# An antibody Fv against a clostridial nucleotidyl transferase domain

## The starting design

The design was an antibody Fv directed at a polymerase nucleotidyl transferase domain-containing protein from Clostridia.

Target sequence: MENVQDIALEFSRLAKGILGSRLTKVILYGSCARGDYTENSDIDIMLLTTLSDKEIEKIETEVFNLAFEFEMKYFVDISVVIKNEEQFNYWLGALPF

Starting design: VH: EVQLQQSGAELVKPGSSVKISCKTSGDTNDDYAMNWVKQSHGKSLEWIGNIFPLVGFKRYNQKFKGKATLTVDKSSSTAYIQLNSLTSEDSAVYYCARDELLNDDDGHYGMAYWGQGTTLTVSS VL: DIVMTQSPASLSASVGDTVTITCRASEFIDDYLTWYQQKQGGSPQLLVYAASKLVDAVPSRFSGSGSGTQFSLKINRLQPEDFGTYYCQHSYTVPYAFGGGTKLEIK

The predicted pose of the binder on its target:
Amino acid sequence: MENVQDIALEFSRLAKGILGSRLTKVILYGSCARGDYTENSDIDIMLLTTLSDKEIEKIETEVFNLAFEFEMKYFVDISVVIKNEEQFNYWLGALPF
Amino acid sequence: EVQLQQSGAELVKPGSSVKISCKTSGDTNDDYAMNWVKQSHGKSLEWIGNIFPLVGFKRYNQKFKGKATLTVDKSSSTAYIQLNSLTSEDSAVYYCARDELLNDDDGHYGMAYWGQGTTLTVSS
Amino acid sequence: DIVMTQSPASLSASVGDTVTITCRASEFIDDYLTWYQQKQGGSPQLLVYAASKLVDAVPSRFSGSGSGTQFSLKINRLQPEDFGTYYCQHSYTVPYAFGGGTKLEIK
Repeated sequence: MENVQDIALEFSRLAKGILGSRLTKVILYGSCARGDYTENSDIDIMLLTTLSDKEIEKIETEVFNLAFEFEMKYFVDISVVIKNEEQFNYWLGALPF
Repeated sequence: EVQLQQSGAELVKPGSSVKISCKTSGDTNDDYAMNWVKQSHGKSLEWIGNIFPLVGFKRYNQKFKGKATLTVDKSSSTAYIQLNSLTSEDSAVYYCARDELLNDDDGHYGMAYWGQGTTLTVSS
Repeated sequence: DIVMTQSPASLSASVGDTVTITCRASEFIDDYLTWYQQKQGGSPQLLVYAASKLVDAVPSRFSGSGSGTQFSLKINRLQPEDFGTYYCQHSYTVPYAFGGGTKLEIK
């Protein structure tokens, strides 16, 4: 509840430390983005990267373990999704809107 | 300016444990990773692991898991490595070295600050 | 684990020479490569990060290049203070790893 934006920012900085330039964008979405976050809600974070699916598999455990440490420190639930940015943008363009 | 000061040389017997300290001065920032590196005499450098003091997140080289334990005391800006069940193969110089997580656009800056090293000698 | 293979293991050169040290990764590491210099009796010092970016205060006669699996450190107009041991290191995945080092001796 308090400082959800600050928690997400701290997580993003350390995730940047793990991924470096491979991390291109961090998106806070879901209830946090809408402003209707509750203590029962996840903090929904998407990491857009230059990584292929195979490369994501190699790094994702490390990122999830980082998220777990934030959950234990701040008593929050963090849901992290890691995507290739080009594939993400392709799917956005391919969806019927 | 950031400086890392390590504890002094250690001469110890096989089977014992040692705890080496690395004190940071010159800033109070927690946004870094503290790495530990082993250099055997005349040999290449080996990465032991690191710790992110902000949340206590630790990463280990599997070779050193069980041998080394990384901790920090944030109140004193001091990182520690504990080495257990020492053998002569653990004799080396041990360095702490800091990655600056937020000093670089790319986020993979490298270890910009190094301690002076701590010589560990394990002898019978 | 990603292995870094560094060559040559030692190199003798004269002041004023241009030298090149190479480093090969066993797997793709993009540009997640750093170069360190260690002078006798001292700690390693960061020279180059992101394969090609020079740390402030490092003389411009040093340059790094490469990406993927093949990397080089070049030193132009070698000076007496450049003598020492040079290490490459990747930070692409855990565990991080160093090359075996290149001892640069000035003739």

Numbering runs sequentially along each chain, and residues marked heavy or light belong to the antibody. All structures and binding effects here were computed, and only experiments could confirm them.

The heavy chain's CDR-H2 loop lay across target helices, with heavy Phe52, Leu54, Val55 and Phe57 covering a patch around target Leu14, Leu66 and Phe70. Salt bridges joined heavy Asp31 to target Arg13, heavy Arg59 to target Glu62, and light Glu27 to target Lys58. Light Tyr32 and Tyr92 met the target loop around Arg22. Each mutant was built on, and compared with, the best design so far, called the baseline.

## CDR-H2 and the light-chain loops

The first mutant had aspartate in place of heavy Phe57, which rested against target Glu62, Asn65, Leu66 and Glu69, and phenylalanine in place of light Tyr92, which hydrogen-bonded to target Glu55. Computed binding went down sharply, and no reliable complex emerged. A carboxylate between two glutamates was probably repelled, although the lost tyrosine hydroxyl could also have mattered.

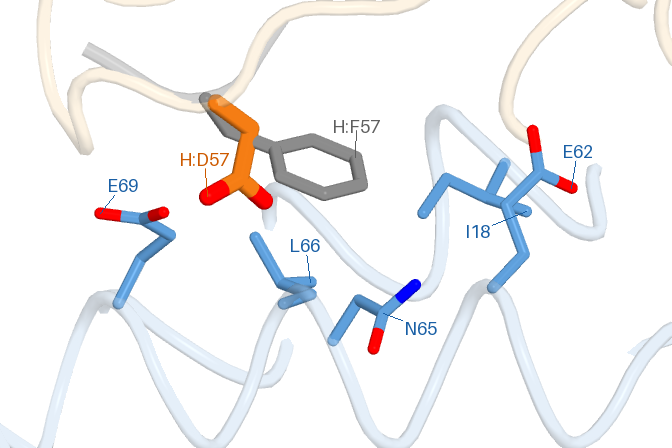
Aspartate in place of heavy Phe57, laid onto the baseline pose near target Glu62, Leu66 and Glu69, with the old side chain gray, the new one orange and target residues blue. Each close-up shows one of several predicted models, with close polar atoms joined by dashes; the text counts only contacts that most of the models share.

Next came glutamine in place of heavy Phe52, which touched target Leu14, and tyrosine in place of heavy Phe57, beside target Leu66. This mutant was expected to be a far weaker binder. It could not be placed with confidence, perhaps because both substitutions brought polar groups onto a greasy patch.

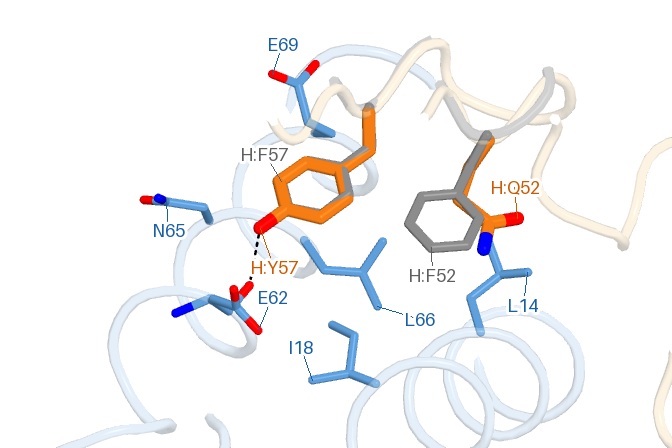
Glutamine at heavy 52 and tyrosine at heavy 57, with target Leu14, Ile18 and Leu66.

Valine in place of light Tyr32, which hydrogen-bonded along target Leu19, Ser21 and Arg22, was paired with leucine in place of light Thr93, which had no steady partner. Predicted affinity rose, and this became the baseline. The valine kept only a contact with target Arg22, while the leucine reached target Lys58 and Ile59. New nonpolar contact may have outweighed the lost hydrogen bonds, which on an exposed loop compete with water.

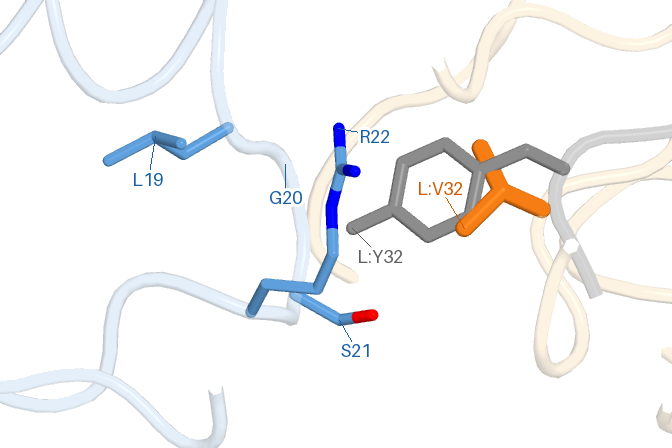
Valine in place of light Tyr32, beside target Leu19, Gly20, Ser21 and Arg22.

Another mutant carried asparagine in place of heavy Phe57, then touching target Asn65, Leu66 and Glu69, and leucine in place of heavy Gly107, which grazed target Lys16, Gly20 and Ser21. The pair was predicted to be severely damaging. The asparagine lost target Asn65 and the leucine found no steady partner. A small amide was probably a poor replacement for a ring covering a leucine.

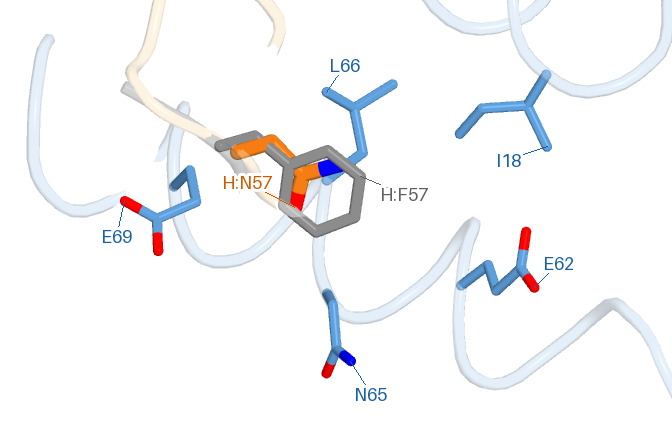
Asparagine in place of heavy Phe57, with target Asn65, Leu66 and Glu69.

One broader mutant put isoleucine in place of heavy Leu54, aspartate in place of heavy Val55 and phenylalanine in place of heavy Leu101, all neighbors of target Leu14, plus phenylalanine in place of light Tyr92, the partner of target Glu55. Computed binding held steady, so the baseline stayed. The aspartate formed a salt bridge with target Lys73 but sat near target Glu10, and hydrogen bonds from heavy 54 and light 92 to target Lys73 and Glu55 disappeared. Gains and losses may have cancelled.

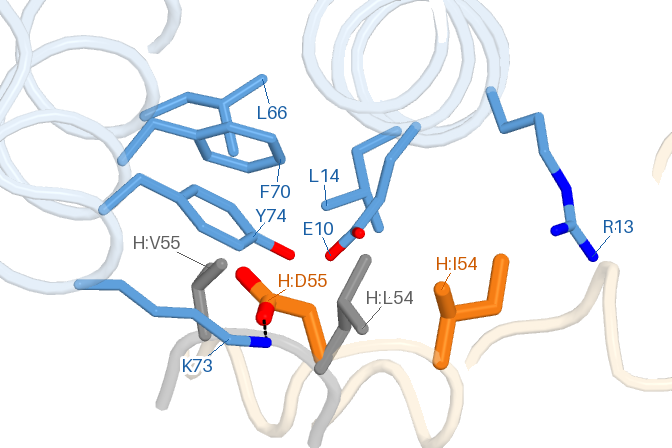
Isoleucine at heavy 54 and aspartate at heavy 55, with target Glu10, Leu14, Phe70 and Lys73.

Histidine in place of heavy Val55, against target Phe70, and lysine in place of heavy Phe57, against target Leu66, were then combined with valine in place of light Glu27, which brushed target Lys58, and tyrosine in place of light Val94, against target Glu62. Predicted affinity fell steeply, leaving no trustworthy pose. Lysine might seem suited to the nearby glutamates, but losing the ring was a plausible cause among several.

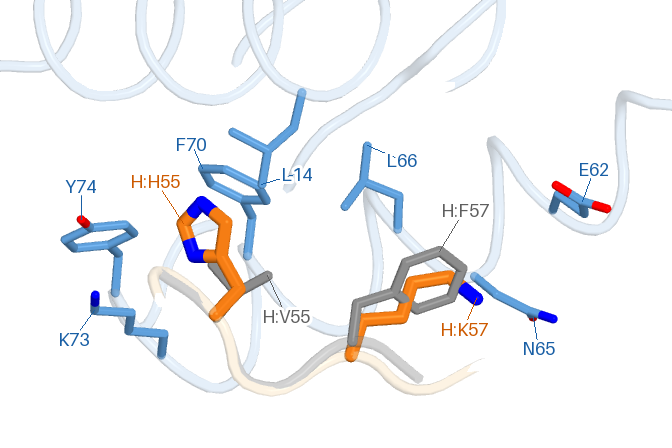
Histidine at heavy 55 and lysine at heavy 57, laid onto the baseline pose near target Glu62, Leu66 and Phe70.

## Around target Glu62, Arg13 and the Ser21 loop

Asparagine in place of heavy Gly107, at the fringe of the target loop, accompanied threonine in place of light Val94, which touched target Glu62. These were predicted to be tolerated, without displacing the baseline. Threonine added a hydrogen bond to target Glu62, while asparagine made no lasting contact. The exposed bond was perhaps worth little.

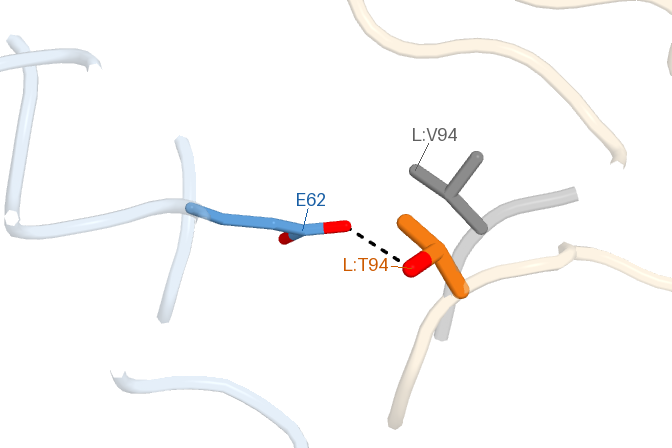
Threonine in place of light Val94, beside target Glu62.

The following mutant had histidine in place of heavy Arg59, the salt-bridge partner of target Glu62, and asparagine in place of heavy His108, which skimmed target Gly17, Gly20 and Ser21. Computed binding went far down, and the pose became uncertain. Histidine is shorter than arginine and mostly neutral, so a broken salt bridge was the likelier explanation, though it was not isolated.

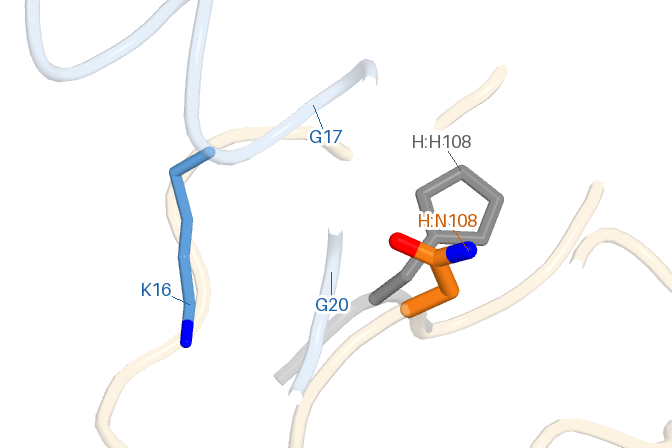
Asparagine in place of heavy His108, near target Lys16, Gly17 and Gly20.

Asparagine in place of heavy Asp31, which paired with target Arg13, came with alanine in place of heavy Leu102 and serine in place of heavy Asp104, both marginal to target Lys16, and phenylalanine in place of heavy His108, marginal to target Gly17. Predicted affinity hardly moved, and the baseline remained. The salt bridge vanished, but asparagine still touched target Arg13 and phenylalanine settled against target Gly17, possibly compensating.

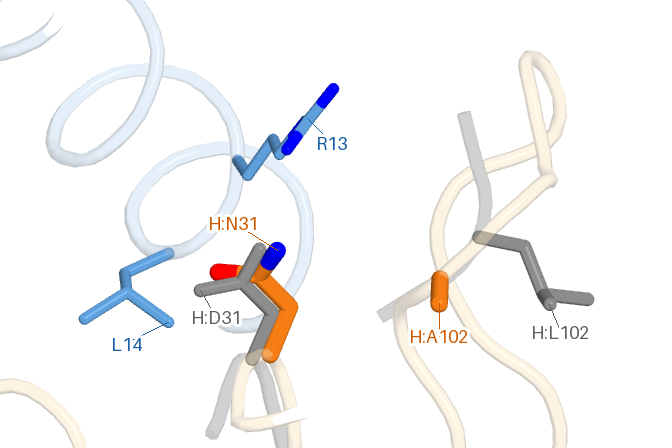
Asparagine at heavy 31 and alanine at heavy 102, with target Arg13 and Leu14.

Valine in place of heavy Leu54, which contacted target Glu10, Leu14 and Lys73, was tried with serine in place of light Val94, beside target Glu62. The mutant was expected to bind about as well as the baseline and was set aside. Valine preserved the leucine's contacts, including a backbone hydrogen bond that needs no particular side chain, and serine traded packing for a hydrogen bond to target Glu62.

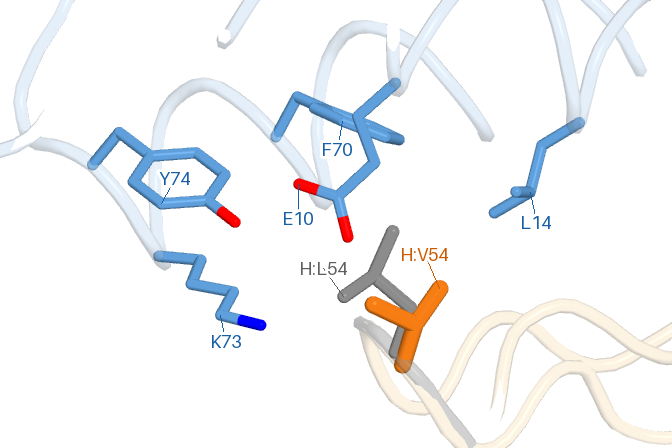
Valine in place of heavy Leu54, with target Glu10, Leu14 and Lys73.

Glutamate in place of heavy Asp31, the partner of target Arg13, was then joined to asparagine in place of heavy Gly107, near target Ser21. The combination was predicted to be advantageous and became the baseline. Glutamate kept the salt bridge and also reached target Leu14, despite approaching the like-charged target Glu10. Since the asparagine only brushed target Ser21 and had appeared in an earlier neutral mutant, the longer acid was the more probable contributor.

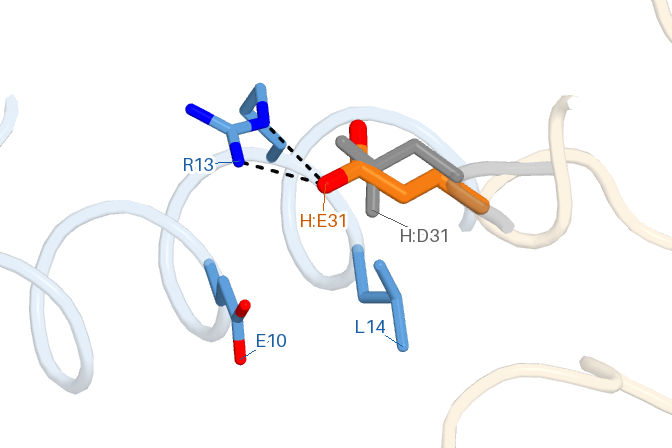
Glutamate in place of heavy Asp31, with target Glu10, Arg13 and Leu14.

Within CDR-H3, one mutant had lysine in place of heavy Asp106, which grazed target Lys16 and Ser21, and alanine in place of heavy Gly110, which lacked a stable contact. Computed binding went up, and both were carried forward. Neither new residue gripped the target, so their own contacts did not explain the gain. Elsewhere, heavy Phe52 reached target Gly17, and heavy Phe57 and Arg59 reached target Ile18, suggesting a subtle reseating.

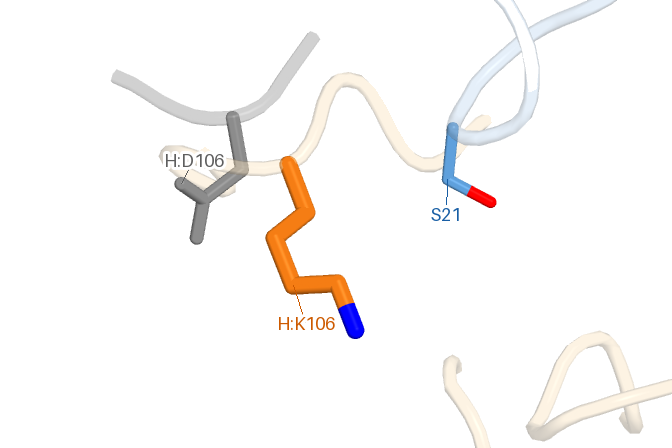
Lysine in place of heavy Asp106, near target Ser21.

## The aromatic contacts, CDR-H3 and CDR-L3

Tryptophan in place of heavy Phe57, which now spanned target Ile18, Glu62, Asn65, Leu66 and Glu69, was tested with phenylalanine in place of light Tyr92, bonded to target Arg22 and Glu55. The result was expected to be a much weaker binder. Tryptophan kept the same neighbors, but heavy Phe52 and Arg59 lost target Ile18, and light 92 lost its hydrogen bonds. The larger ring may have pried the patch apart, since phenylalanine at light 92 had been tolerated in one earlier combination.

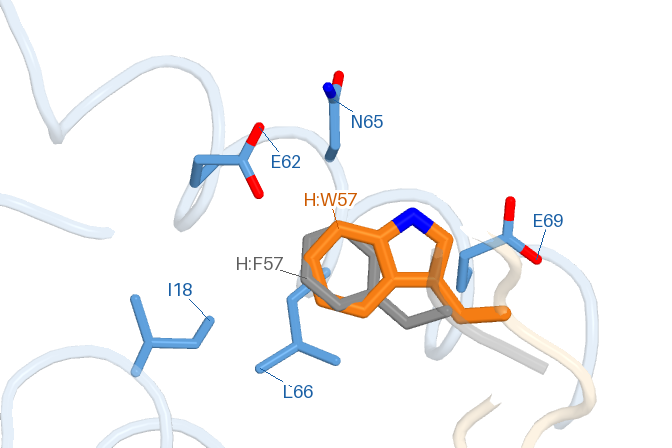
Tryptophan in place of heavy Phe57, with target Ile18, Glu62, Leu66 and Glu69.

By this stage heavy Asn107 lay against target Lys16 and Gly20, its backbone bonded to that of target Ser21. Leucine in its place was combined with threonine in place of light Val94, beside target Glu62, and with leucine in place of heavy Tyr32 and glutamate in place of heavy Asp104, neither a steady contact. Predicted affinity rose, giving a new baseline. Leu107 on the heavy chain kept the backbone bond and added target Leu23, while the threonine hydrogen-bonded to target Glu62. Leucine at heavy 107 had earlier found no partner, so its usefulness may have depended on how the loop sat.

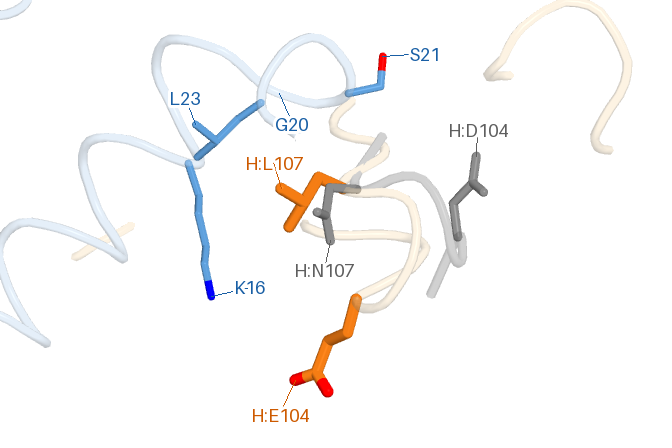
Leucine at heavy 107 and glutamate at heavy 104, with target Lys16, Gly20, Ser21 and Leu23.

Arginine in place of light Ser91, whose backbone bonded to target Arg22, came with valine in place of light Thr94, the partner of target Glu62. Computed binding was essentially unchanged, and the baseline stood. The backbone bond survived while the threonine's bond went, again suggesting that the latter contributed little.

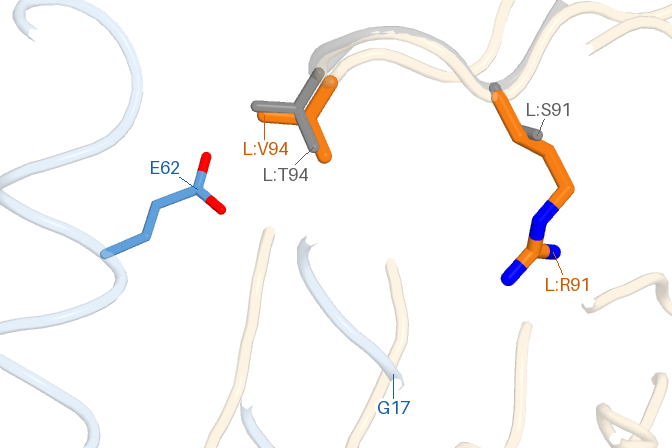
Arginine at light 91 and valine at light 94, with target Gly17 and Glu62.

Glutamine in place of heavy Leu107, against target Lys16, Gly20 and Leu23, was paired with asparagine in place of light Thr94, bonded to target Glu62. This pair was predicted to be tolerated but was not kept. Glutamine shifted its packing to target Ser21 and retained the backbone bond, while asparagine still bonded to target Glu62. The leucine's nonpolar contacts therefore seemed dispensable.

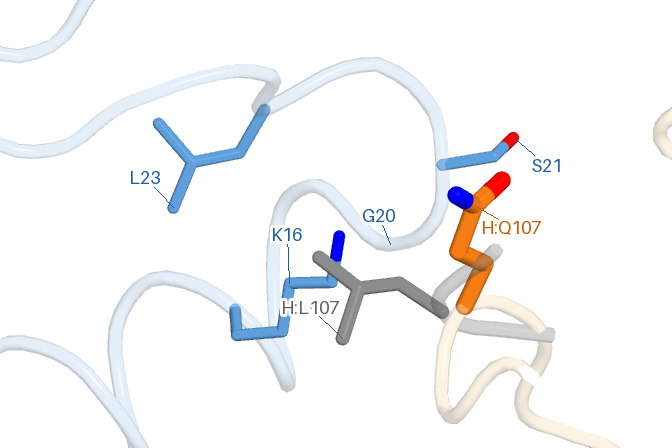
Glutamine in place of heavy Leu107, with target Lys16, Gly20, Ser21 and Leu23.

Valine in place of heavy His108, which just reached target Ser21, accompanied tryptophan in place of light Tyr92, which touched target Arg22, Leu51 and Glu55. Predicted affinity fell. Tryptophan reproduced the tyrosine's contacts, the new valine made none steadily, and light Val32 lost target Arg22. These small shifts did not clearly account for the decline.

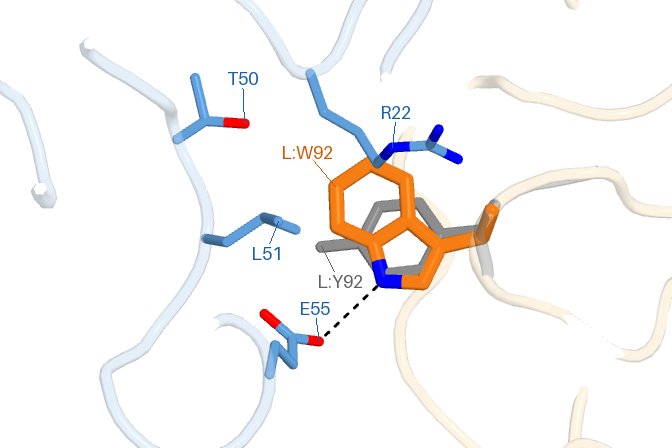
Tryptophan in place of light Tyr92, with target Arg22, Leu51 and Glu55.

Tryptophan in place of light Val32 and isoleucine in place of light Ser91 altered two neighbors of target Arg22, one touching it and the other bonded to it through the backbone. Together they were predicted to be strongly damaging. Tryptophan spread over target Gly20, Ser21 and Arg22, but the backbone bond disappeared, heavy Leu107 lost target Leu23, and light Tyr92 lost target Leu51. The combined bulk probably crowded the target loop.

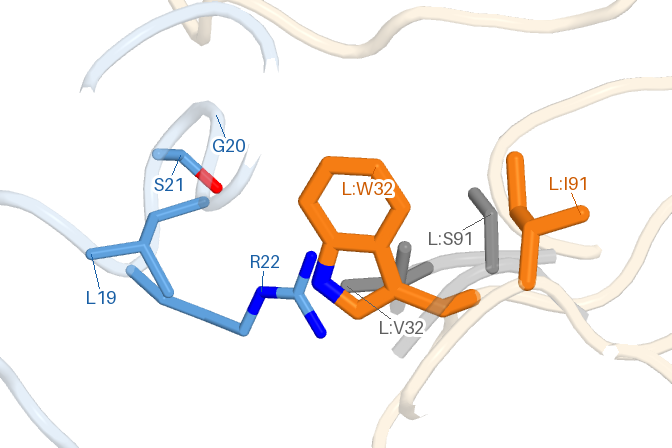
Tryptophan at light 32 and isoleucine at light 91, with target Gly20, Ser21 and Arg22.

## The complex as a whole

The best design carried Glu31, Leu32, Glu104, Lys106, Leu107 and Ala110 in the heavy chain, and Val32, Leu93 and Thr94 in the light. It was expected to be a far stronger binder than the starting design, with a confidently modelled interface.

Final design: VH: EVQLQQSGAELVKPGSSVKISCKTSGDTNDELAMNWVKQSHGKSLEWIGNIFPLVGFKRYNQKFKGKATLTVDKSSSTAYIQLNSLTSEDSAVYYCARDELLNEDKLHYAMAYWGQGTTLTVSS VL: DIVMTQSPASLSASVGDTVTITCRASEFIDDVLTWYQQKQGGSPQLLVYAASKLVDAVPSRFSGSGSGTQFSLKINRLQPEDFGTYYCQHSYLTPYAFGGGTKLEIK

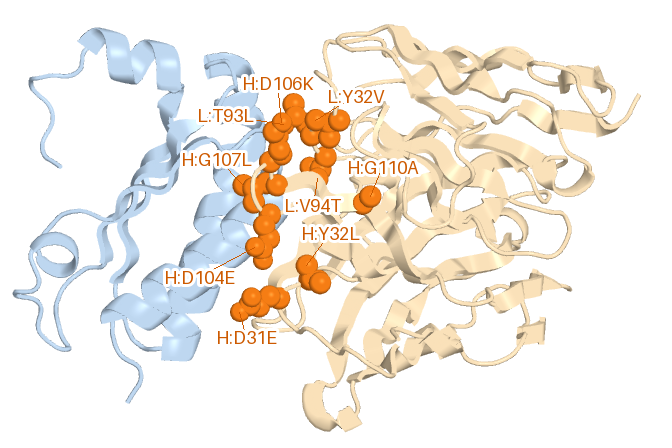
The final complex, with the target pale blue, the binder pale orange and side chains that differ from the start as orange spheres.

## What this target wants from a binder

The predictions favor a nonpolar CDR-H2 core over target Leu14, Ile18 and Leu66, with phenylalanine at heavy 52 and 57 and an aliphatic residue at heavy 54. Every mutant that replaced heavy Phe57, even with another aromatic, lost much of its computed binding, although each also carried other substitutions.

Around that core they favor arginine at heavy 59 for target Glu62, glutamate at heavy 31 for target Arg13, leucine at light 93 for target Ile59, and tyrosine at light 92 for target Arg22 and Glu55. The target loop is best met by backbone hydrogen bonds from heavy 107 and light 91 and 92, with a compact residue at light 32. Heavy 107 appears to accept leucine or glutamine, and light 94 various small side chains. The predictions argue against polar residues at heavy 52 or 57, a larger ring at heavy 57, losing the charge at heavy 59, and adding bulk at light 32 and 91 together.